A phenylalanine, flanked by a glycine and a serine, stood out along one strand of the target, nitrogen regulatory protein P-II from Alphaproteobacteria. That strand and a nearby helix made up much of the site for an 80-residue minibinder.

Target sequence: MQMFAKKRVEILIERALLKRLTDELVSAGVSGFSVVPLAAGRGQAGQWDSDGQIGDAAGMFALWCIVDPGRLDGLLEAVFAIVSRQVGLVSVSDVEVVRPERF

Starting binder: SLRMFLESILELLGLYDPEILEISEREKISEYTTVYAVEAYAVDEDGDEYYADVWIEITERDGEPVKMPWLSMDLFYLGN

Backbone model:
């Protein structure tokens, strides 16, 4: 079975910015991505969760997509313009995929 | 209901008016917990269409949910 080297870009982002992020991904030519709501977490800017506590921040989501390595720099520039440094996170992983035409 | 839960999650993503194409039971994890696969179309405020492939884990006892469903969703932009 042949495997293909790709990059997996994972983005943690607050609910309020999620649609803006997906619009930017589509504009950058990324038409497929996966989204999971996050239950809770803690970052440098403090604690957040999705339980609706008093004074709570918007819920957080994890979004990821798989892209060709040559597209990574352009994608990261677009994403960093949106992601809040205090509440968001962008990570990149090396992956191998079986069906490269889906990415 | 499964539809109402799906509508709520899609709304958080700015997606509305889901058209459900298929619901299938994929796996019973336990006596009380079942995983469903749902395929749907939805639209955003600008009328752009998305395809959603969703796996939803539902835990029920006596026909009633005992906790919030968990999900994983793949979204694909289709355009308008």
């Amino acid at each position: 079975m042949q495997m293909f080297a790709k990059k997996r870009v994972e983005i943690l982002i607050e609910r309020a910015l999620l649609k803006r992020l997906t619009d930017e991904l589509v504009s950058a030519g990324v038409s497929g991505f996966s989204v999971v709501p996050l239950a809770a977490g803690r970052g440098q800017a403090g604690q957040w969760d999705s339980d609706g506590q008093i004074g709570d921040a918007a819920g957080m989501f994890a979004l990821w997509c798989i892209v060709d390595p040559g597209r990574l720099d352009g994608l990261l520039e677009a994403v960093f313009a949106i992601v809040s440094r205090q509440v968001g996170l962008v990570s990149v992983s090396d992956v191998e995929v079986v069906r490269p035409e889906r990415f | 209901s499964l539809r109402m839960f799906l509508e709520s999650i899609l709304e958080l993503l700015g997606l509305y008016d889901p058209e459900i194409l298929e619901i299938s039971e994929r796996e019973k994890i336990s006596e009380y917990t079942t995983v469903y696969a749902v395929e749907a179309y939805a639209v955003d405020e600008d009328g752009d269409e998305y395809y959603a492939d969703v796996w939803i884990e539902i835990t029920e006892r006596d026909g009633e949910p005992v906790k919030m469903p968990w999900l994983s969703m793949d979204l694909f932009y289709l355009g308008n």

A script chose each candidate's mutations and applied them to the working design, the best binder so far. All structures and binding changes were computed by a predictive model, with nothing measured at the bench.

## Candidate 1: Leu12 and Met73

The binder received tryptophan in place of Leu12, in its first helix, and threonine in place of Met73, in its fourth strand. The starting design could not be placed reliably on the target, so neither residue had known contacts. Predicted binding was reduced. The candidate's placement was also uncertain, leaving no structural explanation.

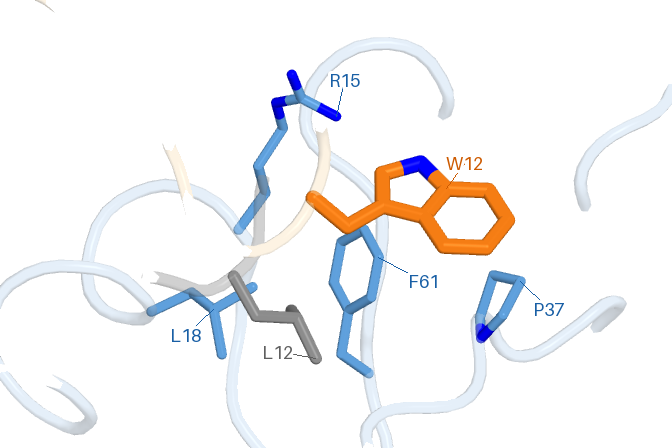
Tryptophan (orange) in place of binder Leu12 (gray, overlaid), with target Arg15, Leu18, Pro37 and Phe61 in blue. In every panel, a dashed line is a polar contact in that particular model; the discussion ignores those that don't recur across predictions.

## Candidate 2: Leu75, Phe76 and Tyr77

The fourth strand took valine in place of Leu75, methionine in place of Phe76 and phenylalanine in place of Tyr77. This hydrophobic reshuffle was predicted to be damaging, and no dependable interface emerged.

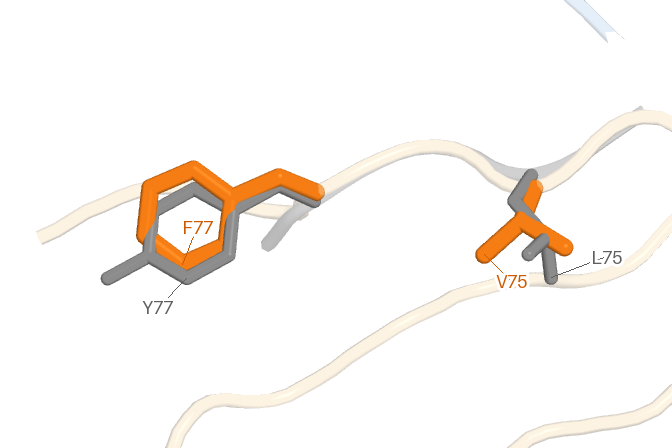
Valine and phenylalanine in place of binder Leu75 and Tyr77, with no target residue near enough to draw.

## Candidate 3: Leu71 and Met73

Charges entered the same strand, with arginine in place of Leu71 and glutamate in place of Met73. Predicted binding fell, with no trustworthy contacts to say why.

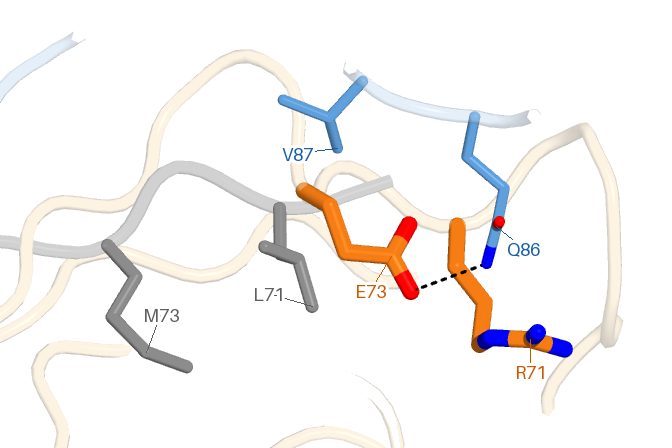
Arginine and glutamate in place of binder Leu71 and Met73, with target Gln86 and Val87.

## Candidate 4: Leu75 and Tyr77

Next came isoleucine in place of Leu75 and asparagine in place of Tyr77, toward that strand's end. The pair reduced predicted binding, and the binder's position stayed unresolved.

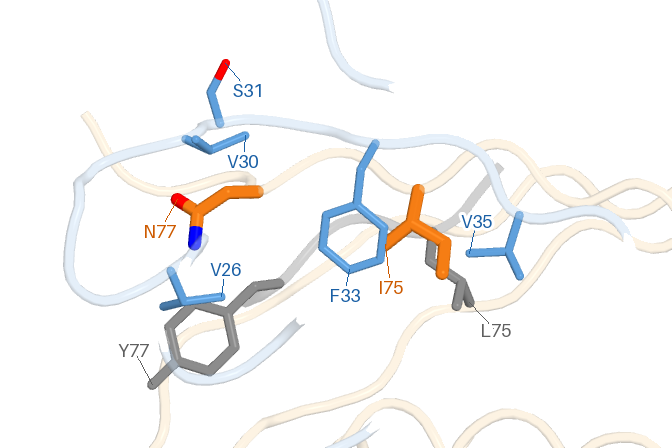
Isoleucine and asparagine in place of binder Leu75 and Tyr77, with target Val26, Ser31 and Phe33.

## Candidate 5: Leu12, Leu13 and Leu75

The helix took isoleucine in place of Leu12 and asparagine in place of Leu13, and the fourth strand valine in place of Leu75. Together they were predicted to be damaging, again without an interface to interpret. The starting sequence remained the working design.

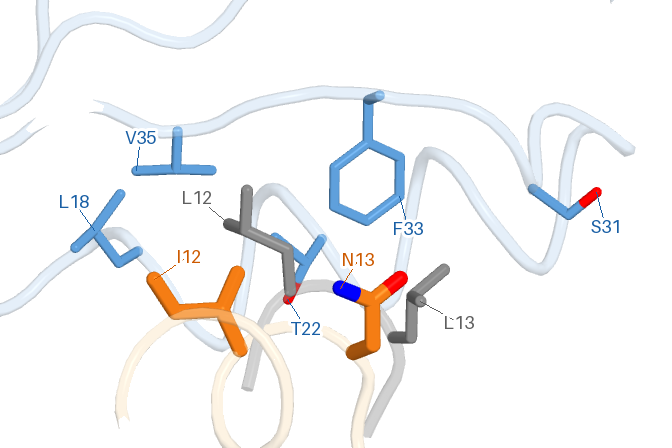
Isoleucine and asparagine in place of binder Leu12 and Leu13, with target Leu18, Thr22 and Val35.

## Candidate 6: Asp44, Met73 and Phe76

Tyrosine in place of Asp44, in the second strand, accompanied isoleucine in place of Met73 and histidine in place of Phe76. Computed binding was reduced, and the complex was too uncertain to suggest a cause.

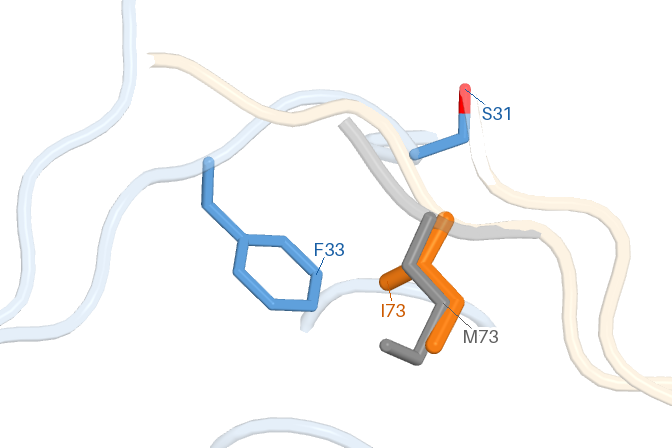
Isoleucine in place of binder Met73, with target Ser31 and Phe33.

## Candidate 7: Leu13 and Tyr77

This candidate paired phenylalanine in place of Leu13 with asparagine in place of Tyr77. Predicted binding was greatly improved, and this became the working design.

The binder now had a definite position. Its Phe13 rested against target Leu18, Thr22 and Val35, while its Asn77 touched target Val26 and Ser31 and hydrogen-bonded to the latter, backbone to backbone. The aromatic ring plausibly filled a largely hydrophobic patch between the target's helix and strand. Asn77 had not rescued candidate 4, which hinted at a role for Phe13, but neither mutation was tested alone.

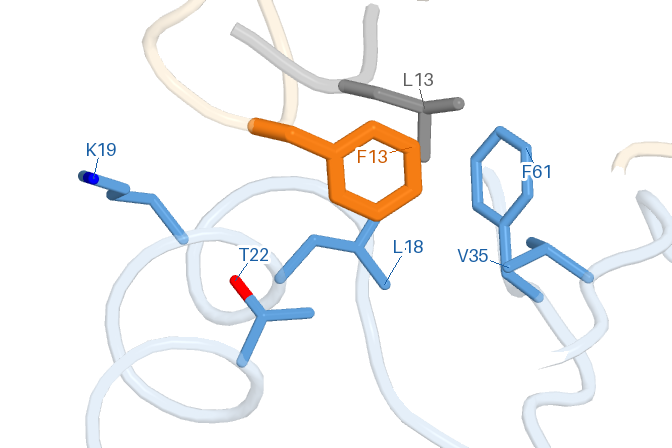
Phenylalanine in place of binder Leu13, with target Leu18, Thr22 and Val35.

## Candidate 8: Gly14, Leu71 and Phe76

The mutations were glutamine in place of Gly14, a loop residue that grazed target Lys19; valine in place of Leu71, which met target Pro37; and isoleucine in place of Phe76, which lay against target Gly32 and Phe103. Predicted binding was sharply reduced, and the binder lost its defined placement. The smaller strand residues may have covered the target less well, or the loop may have needed glycine's flexibility.

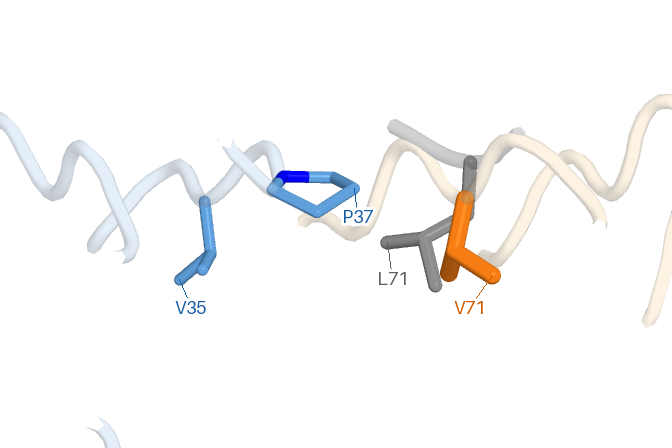
Valine in place of binder Leu71, overlaid with target Val35 and Pro37.

## Candidate 9: Phe13, Leu71 and Asp74

Aspartate in place of Phe13 came with tyrosine in place of Leu71 and leucine in place of Asp74. The old residues had respectively covered the target's Leu18 patch, touched its Pro37 and hydrogen-bonded to its Ser34. The set was predicted to be severely damaging, and no reliable interface survived. Burying a charge in a hydrophobic patch is costly, though either strand mutation could have contributed.

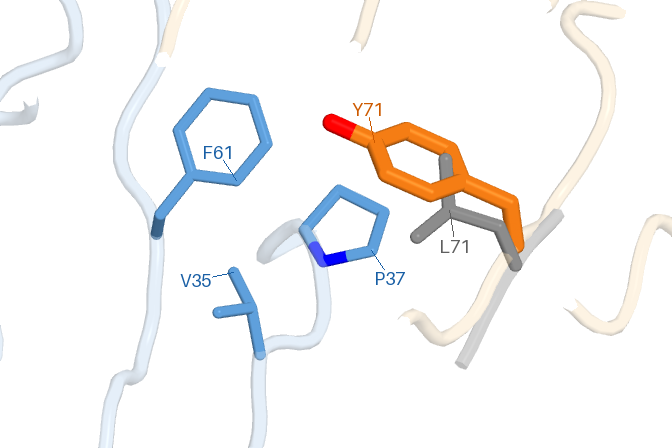
Tyrosine in place of binder Leu71, overlaid with target Val35, Pro37 and Phe61.

## Candidate 10: Leu12, Thr34 and Asn77

Here the binder had methionine in place of Leu12, isoleucine in place of Thr34 and the original tyrosine in place of Asn77. Leu12 had touched target Arg15, Leu18 and Phe61, with a backbone hydrogen bond to target Lys19. Thr34, in the second strand, had no lasting contact, and Asn77 met target Val26 and Ser31. Predicted binding improved, and all three were carried forward.

Met12 kept the packing partners but lost the hydrogen bond, Tyr77 kept asparagine's contacts, and Ile34 stayed out of the interface. Elsewhere, binder Asp44 reached target Lys19, and binder Asp48 neared the like-charged target Asp23. Flexible methionine or broad tyrosine may have fitted more snugly, but the contacts did not settle it.

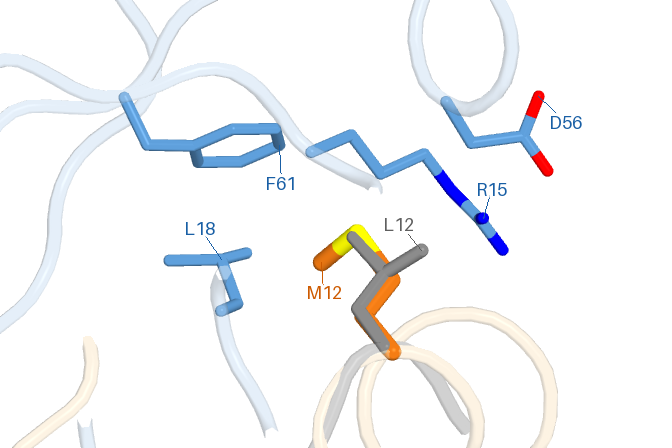
Methionine in place of binder Leu12, with target Arg15, Leu18 and Phe61.

## Candidate 11: Phe13 and Asp74

Aspartate in place of Phe13 returned, now with threonine in place of Asp74. The ring had sat on target Leu18, Thr22 and Val35, and Asp74 had bonded to target Ser34. Modelled binding was greatly reduced, and the placement became uncertain. As in candidate 9, hydrophobic packing and a hydrogen bond were disturbed together, so their costs could not be separated.

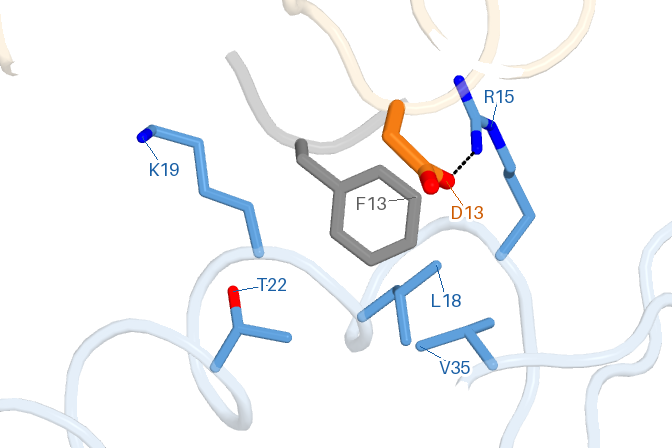
Aspartate in place of binder Phe13, with target Leu18, Thr22 and Val35.

## Candidate 12: Lys67 and Ser72

The fourth strand took threonine in place of Lys67, which had no regular partner, and aspartate in place of Ser72, which brushed target Val35 and Val36. The result was a reduction in predicted binding.

Asp72 pressed against target Val36, probably a poor neighbour for a charge, while Thr67 made no steady contact. Binder Trp70 gained target Val35 and Phe61, but binder Met12 lost target Leu18, and binder Asp44 lost its salt bridge to target Lys19.

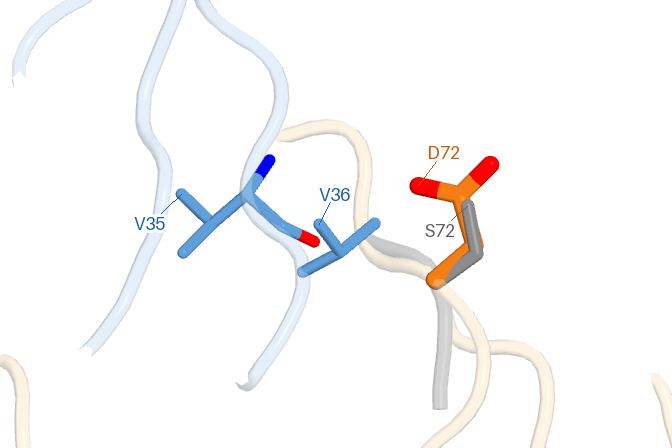
Aspartate in place of binder Ser72, with target Val35 and Val36.

## Candidate 13: Glu49 and Pro69

Leucine in place of Glu49, in the third strand, joined lysine in place of Pro69, in the fourth. Neither old residue touched the target consistently. The pair was predicted to be advantageous and entered the working design.

The new residues made no steady contacts either, suggesting an indirect effect. Binder Trp70 gained target Val35 and Phe61, and binder Asp44 parted from target Lys19, but both shifts had also occurred in candidate 12. Asp44 additionally moved away from target Asp23, perhaps easing repulsion, and removing proline may have made the strand more regular.

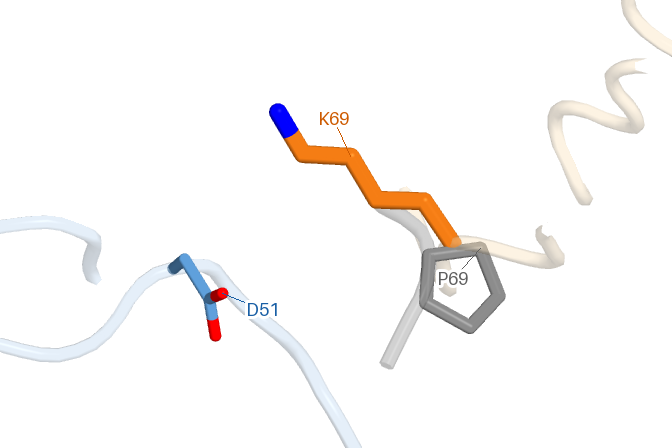
Lysine in place of binder Pro69, with target Asp51.

## Candidate 14: Ser72 and Tyr77

This candidate carried methionine in place of Ser72, which skimmed target Val35, Val36 and Pro37, and glutamine in place of Tyr77, which leaned on target Val26 and Ser31. Predicted binding was reduced.

Met72 reached target Val36 and Trp64. Gln77 retained target Val26 and the backbone bond to target Ser31, but no longer packed against that serine. Losing the ring may have outweighed the new contacts, or bulk at binder position 72 may itself have been unhelpful.

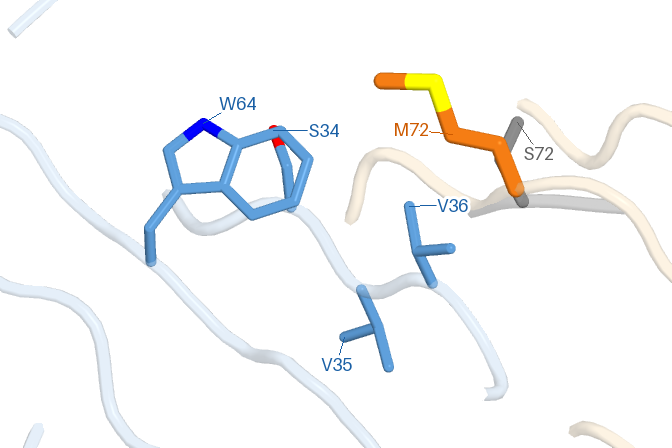
Methionine in place of binder Ser72, with target Val35, Val36 and Trp64.

## Candidate 15: Met4 and Met12

The helix received alanine in place of Met4, which had no persistent contact, and leucine in place of Met12, which touched target Arg15 and Phe61. Predicted binding was essentially unchanged, and the working design stood. Leu12 met target Arg15, Leu18 and Ile54, suggesting that either hydrophobic side chain could serve.

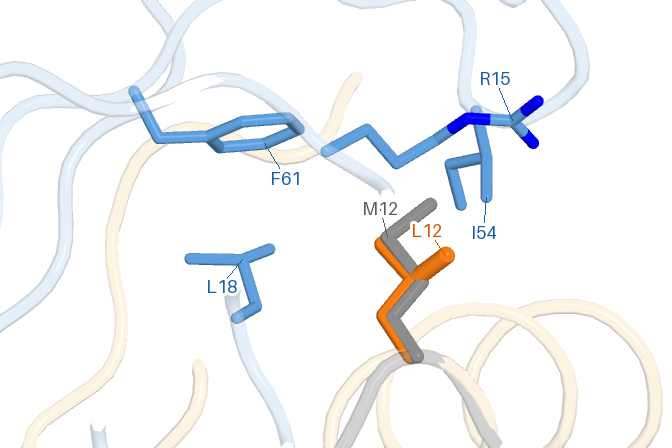
Leucine in place of binder Met12, with target Arg15, Leu18, Ile54 and Phe61.

## Candidate 16: Phe13 and Ser72

Threonine in place of Phe13 was combined with tryptophan in place of Ser72. The phenylalanine had spanned target Leu18, Thr22 and Val35, while the serine lightly touched the target's strand. The combination was predicted to be damaging.

Thr13 kept target Leu18 and Thr22 but lost Val35, and Trp72 lay on target Val36. Threonine was probably too short to bridge helix and strand, though the bulky tryptophan may have shared the blame.

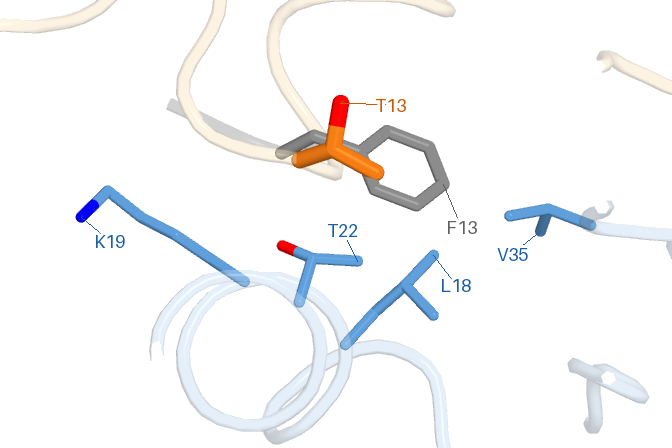
Threonine in place of binder Phe13, with target Leu18, Thr22 and Val35.

## What the predictions favored

The best design was candidate 13, with predicted binding greatly improved over the start. It carried Met12, Phe13, Ile34, Leu49 and Lys69, with Tyr77 restored.

Final binder: SLRMFLESILEMFGLYDPEILEISEREKISEYTIVYAVEAYAVDEDGDLYYADVWIEITERDGEPVKMKWLSMDLFYLGN

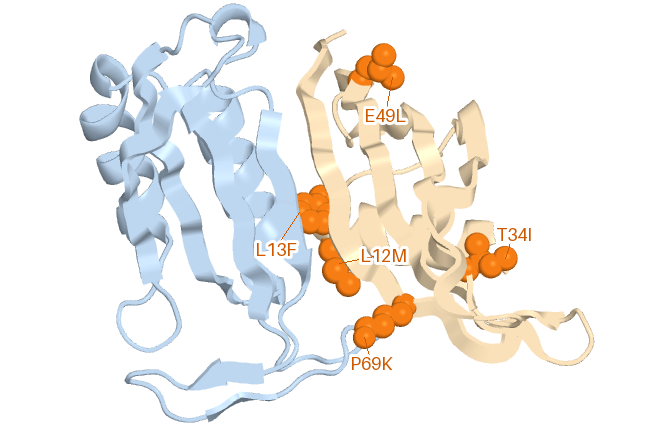
The final complex, with the target pale blue, the binder pale orange and side chains that differ from the start as orange spheres.

The predictions favored a binder that paired a strand with the target's. Backbone hydrogen bonds joined binder Met73, Leu75 and Tyr77 to target Val35, Phe33 and Ser31, respectively, and Leu75 also packed against Phe33, the phenylalanine between glycine and serine. Aromatic binder residues flanked this seam: Trp70 on target Val35, Pro37 and Phe61, Phe76 over target Gly32, and Tyr77 on target Val26. Binder Asp74 supplied a polar partner for target Ser34.

On the binder's helix, they favored a large hydrophobic ring at position 13, spanning target Leu18, Thr22 and Val35, and methionine or leucine at position 12, with binder Phe5 covering target Ile54.

Because mutations always came in groups, the cautions are tentative. Predicted binding fell whenever binder position 13 became small or polar, Ser72 became larger or charged, or Leu71, Asp74 or Phe76 was replaced. The favored binder kept its pairing strand intact and met the target's hydrophobic patch with hydrophobic side chains.